User: Here are a Sel1 repeat family protein from Parvularcula and an antibody Fv designed against it.

Target: MSIETRIEEILSAERVPSADEMYRMGIEASTGVEGGGVDLVAAHKWFNLAALQGNEEAMFYRRQITEEMDSRQVAAAQRDAREWLRKHRPAVTPAA

Starting design: VH: QVQLQESGPGLVAPSQSLSITCTVSGFSLTKYIVNWVRQPPGKGLEWLGMISQKGKTYYNSALKSRLSISKDNSKSQVFLKMNSLHTDDTARYYCARFASSPDDYWGQGTTLTVSS VL: DIVLTQSPASLSASVGETVTITCRASGNLYKALAWYQQKQGKSPQLLVYYADKLADGVPSRFSGSGSGTQYSLKINSLQPEDFGSYYCQHATFLTWTFGGGTKLEIK

Co-folded model of the target and the binder:
Amino acid sequence: MSIETRIEEILSAERVPSADEMYRMGIEASTGVEGGGVDLVAAHKWFNLAALQGNEEAMFYRRQITEEMDSRQVAAAQRDAREWLRKHRPAVTPAA
Amino acid sequence: QVQLQESGPGLVAPSQSLSITCTVSGFSLTKYIVNWVRQPPGKGLEWLGMISQKGKTYYNSALKSRLSISKDNSKSQVFLKMNSLHTDDTARYYCARFASSPDDYWGQGTTLTVSS
Amino acid sequence: DIVLTQSPASLSASVGETVTITCRASGNLYKALAWYQQKQGKSPQLLVYYADKLADGVPSRFSGSGSGTQYSLKINSLQPEDFGSYYCQHATFLTWTFGGGTKLEIK
Repeated sequence: MSIETRIEEILSAERVPSADEMYRMGIEASTGVEGGGVDLVAAHKWFNLAALQGNEEAMFYRRQITEEMDSRQVAAAQRDAREWLRKHRPAVTPAA
Repeated sequence: QVQLQESGPGLVAPSQSLSITCTVSGFSLTKYIVNWVRQPPGKGLEWLGMISQKGKTYYNSALKSRLSISKDNSKSQVFLKMNSLHTDDTARYYCARFASSPDDYWGQGTTLTVSS
Repeated sequence: DIVLTQSPASLSASVGETVTITCRASGNLYKALAWYQQKQGKSPQLLVYYADKLADGVPSRFSGSGSGTQYSLKINSLQPEDFGSYYCQHATFLTWTFGGGTKLEIK
């Protein structure tokens, strides 16, 4: 199952992922998923969003994966994170 | 079909070096991380290290001084070297492709015996 | 570095019993925790990922739970094929860490 498929499953449930779910999406993207492999742009985006929402481990891993990214990849990830926020603010809906 | 297969020397004397090859098929080493894991007889799994899709290596800190992982993307091969072998290095050695999704792939493992 | 402490190290149980194996982490895993089963002479096989999601083909008598630093694997109504070793596992971009394992034996 690709990281994109997992994201689509969450969004089709009409729920914004929590900070911890975003962190896990970053881990998946940075370690690889079936069908897509490692996607550091997606990983950086999800770690950035998770960190913004209060997940402190995401800041550490965002810095670590940046060492394997070029400036175009980082810029793309930052743009994708801003675009995600524009579409989905305010953030996580509390669980019932 | 994703497959990983380890091959190694089987028996090595103490103080010598180990070299094990993991040959992969069904995926590109430029897209996935490959891990090395060992298991001494009757004991648990011990992560040794990994090599990223871009060739960066990360190691178990307890073993780092003795380990070297490299790969050849064009031959679909990942290599594990371990120096200064001890009898405690006797184990089954696996390579594995990690995935956070429900599918991961392990080789069958290859047994190394370190004995005088 | 994350350390996973698994308990018990060994467990004897009879067919039909329910058992629980625990895994404690030295830091928050954010549910990025997997469980593996290993039968004697075989490679490890994934059972549970994301703490509580079953891998394809895994019987529903297996269930995972937990968050933060505390995780569990529960096996309801043990079957003969369930005896073997169980490992919790956490992986990041930098490291792959296993618990010490739990050997599940027939009483």

How does the antibody sit?

Expert: Every structure and binding effect here is a computed prediction, with no measurement behind it. Numbering is sequential along each chain. Antibody residues carry HC or LC, for heavy or light chain; all others are the target's.

The HC loops cover Thr31, the glycine-rich loop from Gly32 to Val38, and the acidic pair Glu67 and Glu68. The LC loops lie across helices bearing Tyr23, Arg24, Ile27, Tyr61 and Ile65.

User: What happens with HC p.Gln53Val/p.Lys54Arg/p.Ser100Ala and LC p.Phe93Ile?

Expert: This candidate is disfavored by the calculation and has no reliable pose. In the parent sequence, the best design so far, HC Gln53 rests on Val38, HC Lys54 hydrogen-bonds to the Glu68 backbone, and HC Ser100 to Thr31. LC Phe93 covers Ser30, Ile65 and Glu68, which isoleucine may be too small to span, though no mutation is isolated.

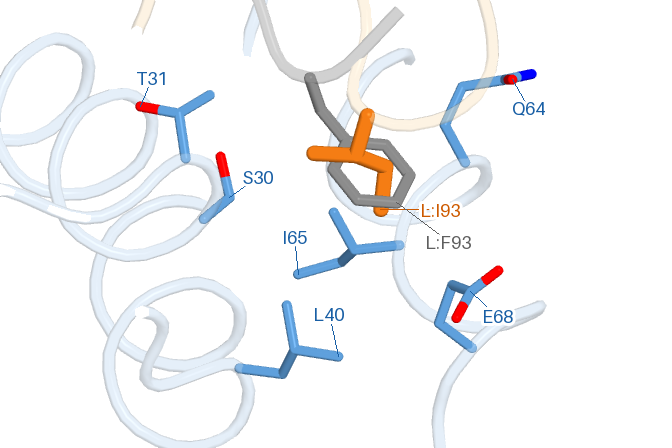
LC p.Phe93Ile near Ser30, Ile65 and Glu68, with the old side chain gray, the new one orange and target residues blue. Dashes in these pictures mark polar contacts in a single prediction; the text goes by what most predictions agree on, which may be fewer bonds.

User: And LC p.Lys31Ala alone?

Expert: The calculation is essentially indifferent. Alanine packs against Arg24 as lysine does, suggesting that the long, charged side chain adds little. The parent sequence stays.

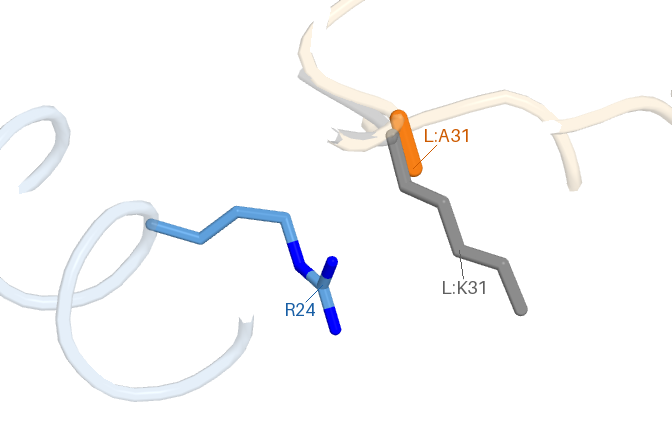
LC p.Lys31Ala beside Arg24.

User: What about HC p.Lys56His with LC p.Tyr30Gln/p.Lys31Gln/p.Lys53Trp?

Expert: It is strongly disfavored, with no dependable placement. In the parent sequence, HC Lys56 forms a salt bridge to Glu67, which mostly neutral histidine would struggle to replace. LC Tyr30 spreads over Asp20, Tyr23, Asn55 and Glu57, a broad surface for glutamine to cover. LC Lys31 meets Arg24, while LC Lys53 has no stable contact.

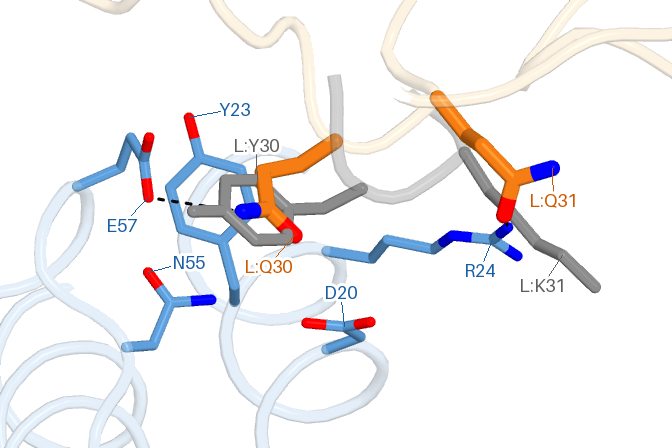
LC p.Tyr30Gln/p.Lys31Gln near Asp20, Tyr23, Arg24 and Glu57.

User: How does HC p.Tyr32Ala/p.Gln53Glu with LC p.Tyr50Glu/p.Thr92Ile fare?

Expert: The calculation heavily disfavors it and cannot settle on a pose. Alanine removes the HC Tyr32 side chain that packs on Gly37 and bonds to its backbone. Glutamate replaces LC Tyr50, a hydrogen-bond partner of Glu28, inviting repulsion. The contacts of HC Gln53 with Val38, and LC Thr92 with Ile27 and Tyr61, are also at stake.

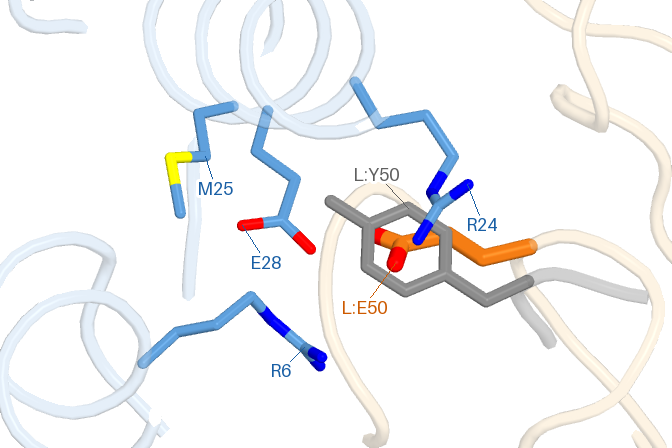
LC p.Tyr50Glu overlaid on the parent pose, near Arg24 and Glu28.

User: What does LC p.Leu29Phe do?

Expert: It is strongly disfavored, and the pose becomes uncertain. LC Leu29 has no steady target contact, so contacts do not explain this. The position usually points inward, and a bulkier ring might distort the loop carrying LC Tyr30.

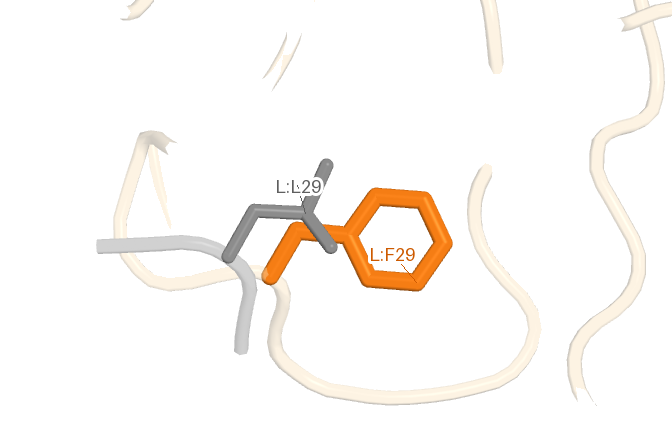
LC p.Leu29Phe overlaid on the parent pose, with no target residue close enough to draw.

User: And LC p.Tyr30Phe/p.Tyr50Arg?

Expert: This pair is sharply disfavored too, leaving no trustworthy pose. LC Phe30 keeps the ring but lacks the hydroxyl, in a polar setting near Asp20 and Glu57. LC Tyr50 packs on both Arg24 and Glu28, so arginine there could attract the acid yet repel Arg24. Either mutation could be responsible.

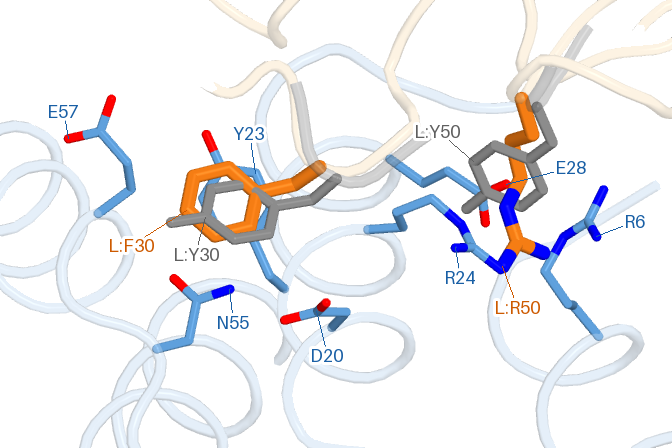
LC p.Tyr30Phe/p.Tyr50Arg overlaid on the parent pose, near Asp20, Arg24, Glu28 and Glu57.

User: How about HC p.Tyr58Leu/p.Ser101Glu/p.Tyr105Phe with LC p.Tyr50Lys?

Expert: The calculation strongly disfavors it and finds no convincing arrangement. Leucine cannot reproduce the hydrogen bond from HC Tyr58 to Glu68, and lysine removes the LC Tyr50 ring from Arg24. HC Ser101 and HC Tyr105 only graze Glu34, but the new glutamate could bring like charges together.

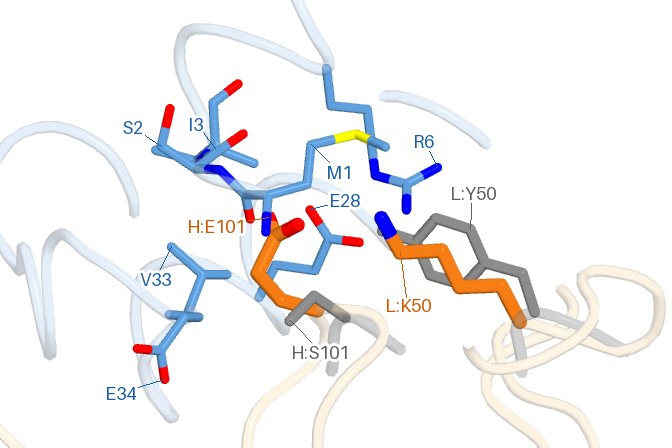
LC p.Tyr50Lys and HC p.Ser101Glu overlaid on the parent pose, near Arg6, Glu28 and Glu34.

User: What of HC p.Ile33Val/p.Arg97His with LC p.Tyr30Ser/p.Tyr50Phe?

Expert: Again the candidate is heavily disfavored, its placement unresolved. Histidine probably forfeits the salt bridge from HC Arg97 to Glu34. The other mutations shorten HC Ile33 against Thr31 and Val38, remove the LC Tyr30 ring, and delete the LC Tyr50 hydroxyl that bonds to Glu28. Their effects cannot be separated.

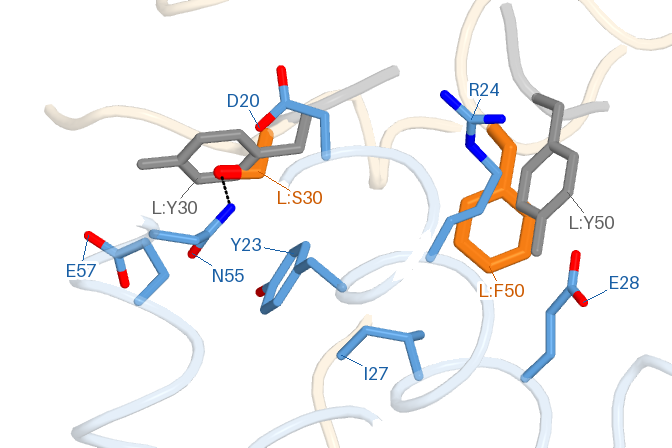
LC p.Tyr30Ser/p.Tyr50Phe near Tyr23, Arg24, Glu28 and Glu57.

User: What does HC p.Gln53Val do by itself?

Expert: It is favored by the calculation and becomes the parent sequence. Valine packs on Val38 as glutamine does, and a compact nonpolar side chain plausibly suits that neighbor better than an amide. The gain comes although LC Tyr50 stops packing on Glu28. The first candidate's setback therefore seems to involve its other mutations.

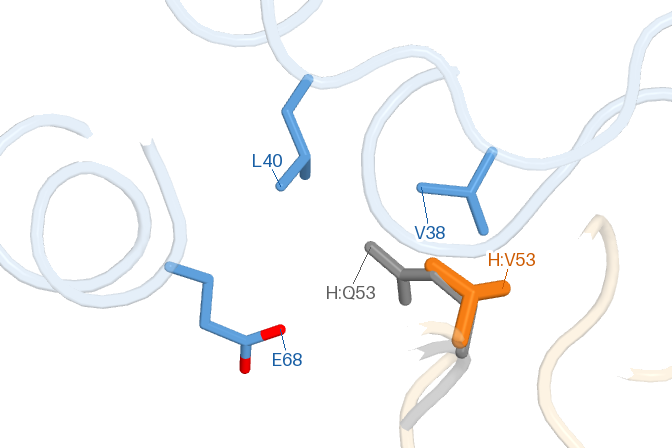
HC p.Gln53Val near Val38, Leu40 and Glu68.

User: From there, what about HC p.Val53Ile with LC p.Lys31Met/p.Tyr50Ser/p.Thr92Met?

Expert: That set is strongly disfavored and yields no reliable pose. In the parent sequence, LC Thr92 hydrogen-bonds to Tyr61, which methionine is poorly equipped to do. Serine is probably too short to bond to both the Arg24 backbone and Glu28 as LC Tyr50 does. The effects of HC Ile53 near Val38 and LC Met31 near Arg24 remain unknown.

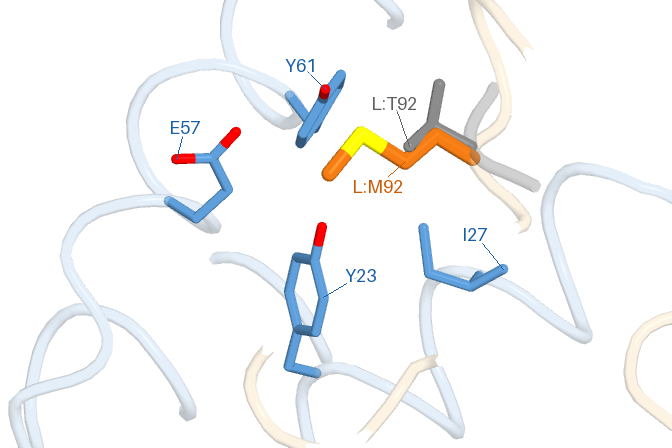
LC p.Thr92Met near Tyr23, Ile27 and Tyr61.

User: And LC p.Ala32Ile/p.Leu94Ile?

Expert: The calculation strongly favors this pair, and both mutations carry forward. LC Ala32 reaches only Arg24, whereas isoleucine also packs on Tyr23 and Ile27. LC Ile94 keeps leucine's contacts with Phe60, Tyr61 and Gln64, while LC Tyr30 loses Asn55. Fuller nonpolar packing at LC position 32 is a plausible explanation, but neither mutation is tested alone.

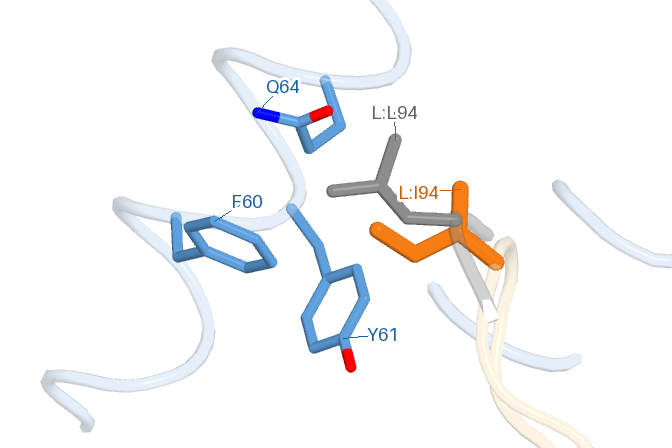
LC p.Leu94Ile against Phe60, Tyr61 and Gln64.

User: What follows from HC p.Ser101Ala?

Expert: It is neither favored nor disfavored, so the parent sequence stands. Serine skims Gly32, Val33 and Glu34, and alanine skims Glu28 and Glu34, suggesting the hydroxyl matters little. Elsewhere, HC Tyr32 gains a bond to the Gly36 backbone and LC Ile94 loses Gln64.

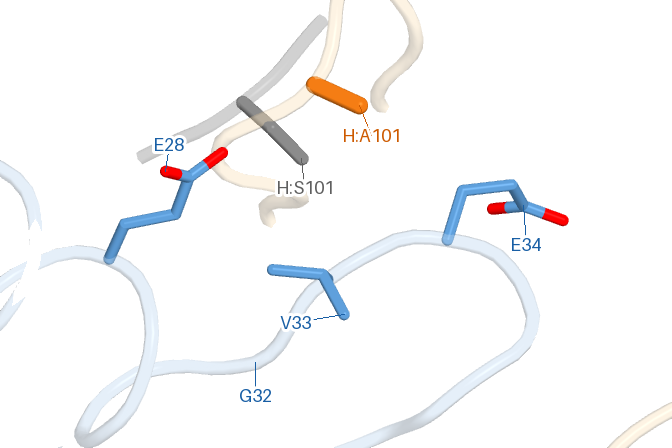
HC p.Ser101Ala near Glu28, Gly32, Val33 and Glu34.

User: How does HC p.Tyr32Lys/p.Ser100Phe/p.Ser101Glu with LC p.Phe93Trp compare?

Expert: It is heavily disfavored by the calculation. HC Tyr32 bonds to the backbone of Val33, Gly35 and Gly37, whereas lysine shifts to Gly32 and Val33. HC Phe100 packs on Ile27 but gives up serine's bonds to Thr31 and the Glu28 backbone. HC Glu101 presses on Val33 and the like-charged Glu34. LC Trp93 keeps phenylalanine's contacts and adds a bond to the Ser30 backbone, though LC Ile94 loses Phe60. Lost hydrogen bonds and repulsion may outweigh the additions.

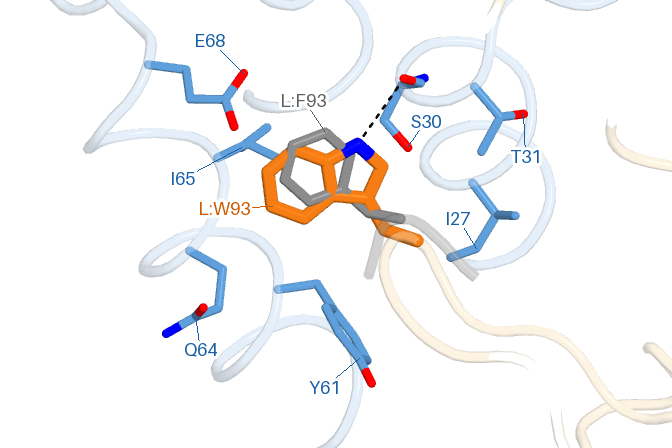
LC p.Phe93Trp near Ser30, Tyr61, Ile65 and Glu68.

User: And HC p.Ile33Asn/p.Lys54Arg/p.Ser101Gly/p.Asp104Ser?

Expert: This combination is favored and becomes the parent sequence. HC Lys54 only brushes Glu68 at this stage, while the longer arginine hydrogen-bonds to its backbone and to Gln73. HC Asn33 gives up isoleucine's close packing on Thr31 and Val38, but HC Ala99 now packs on Thr31, and HC Tyr105 bonds to Glu34. Neither HC Gly101 nor HC Ser104 has a steady contact, although removing an aspartate may suit this acidic surface. The credit belongs to the set.

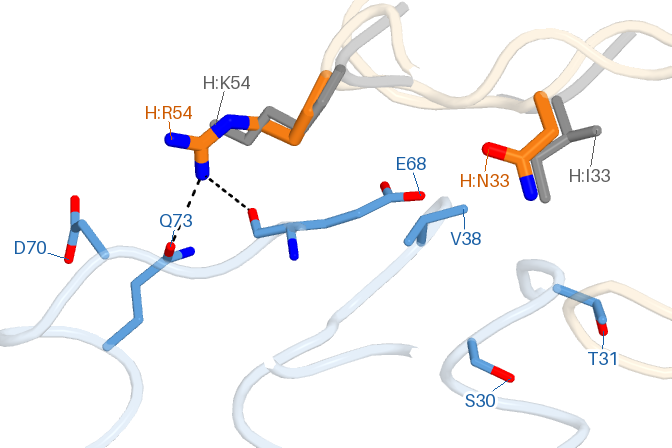
HC p.Lys54Arg/p.Ile33Asn near Thr31, Val38, Glu68 and Gln73.

User: What about HC p.Tyr32Leu/p.Arg97Lys/p.Ser100Asp/p.Tyr105Ile?

Expert: The calculation strongly disfavors it and offers no credible pose. Leucine cannot make the loop hydrogen bonds of HC Tyr32, nor isoleucine the bond from HC Tyr105 to Glu34. Lysine keeps the charge of HC Arg97 but alters its reach toward Glu34. Aspartate replaces HC Ser100, a partner of Thr31, adding negative charge near Glu28. Any of these could contribute.

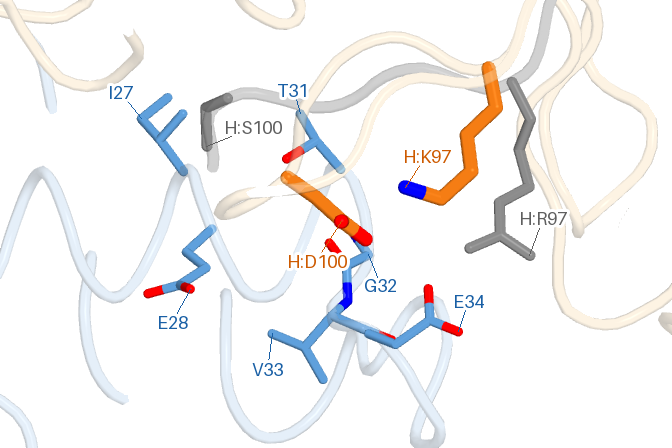
HC p.Ser100Asp/p.Arg97Lys overlaid on the parent pose, near Glu28, Thr31 and Glu34.

User: And HC p.Ala99Ser/p.Ser100Ala?

Expert: The calculation rates it about level, and the parent sequence is retained. HC Ser99 keeps alanine's packing on Thr31 and adds Gly32. HC Ala100 loses the side-chain bond to Thr31 but preserves the backbone one, while HC Tyr105 loses its bond to Glu34. Small size may matter more here than the hydroxyl.

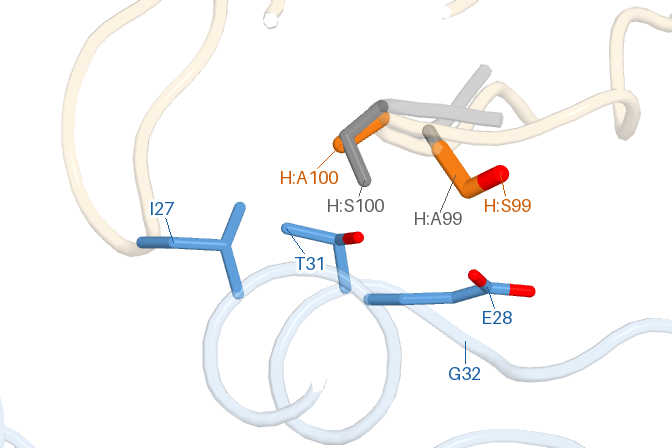
HC p.Ser100Ala/p.Ala99Ser near Glu28, Thr31 and Gly32.

User: Which design comes out best overall?

Expert: The one carrying HC p.Ile33Asn/p.Gln53Val/p.Lys54Arg/p.Ser101Gly/p.Asp104Ser and LC p.Ala32Ile/p.Leu94Ile. It is strongly favored over the start, with a confidently predicted interface.

Final design: VH: QVQLQESGPGLVAPSQSLSITCTVSGFSLTKYNVNWVRQPPGKGLEWLGMISVRGKTYYNSALKSRLSISKDNSKSQVFLKMNSLHTDDTARYYCARFASGPDSYWGQGTTLTVSS VL: DIVLTQSPASLSASVGETVTITCRASGNLYKILAWYQQKQGKSPQLLVYYADKLADGVPSRFSGSGSGTQYSLKINSLQPEDFGSYYCQHATFITWTFGGGTKLEIK

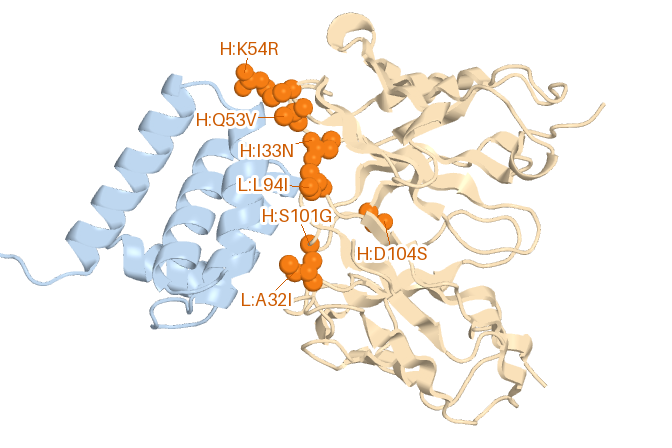
The whole final complex, with the target pale blue, the antibody pale orange and side chains that differ from the start as orange spheres.

User: So what does this target want from a binder?

Expert: On the helices, the predictions favor aromatic and branched nonpolar side chains: LC Tyr30 and LC Ile32 around Tyr23, LC Phe93 over Ile65, and LC Ile94 against Phe60 and Tyr61. LC Thr92 and LC Thr95 add hydrogen bonds to Tyr61.

Along the glycine-rich loop, they favor HC Tyr32 bonding to the backbone and compact HC Val53 against Val38, with small residues at HC positions 99 to 101. The acidic sites suit positive charges and hydrogen-bond donors: HC Arg97 and HC Tyr105 at Glu34, HC Lys56 at Glu67, and HC Ser52, HC Arg54 and HC Tyr58 at Glu68.

The predictions argue against phenylalanine at LC position 29. Less certainly, because the mutations come in groups, they discourage replacing HC Tyr32, LC Tyr30 or LC Tyr50, although LC Tyr50 is not among the final contacts. The same tentative caution applies to bulk at HC position 100 and to new acidic side chains near Glu28 or Glu34.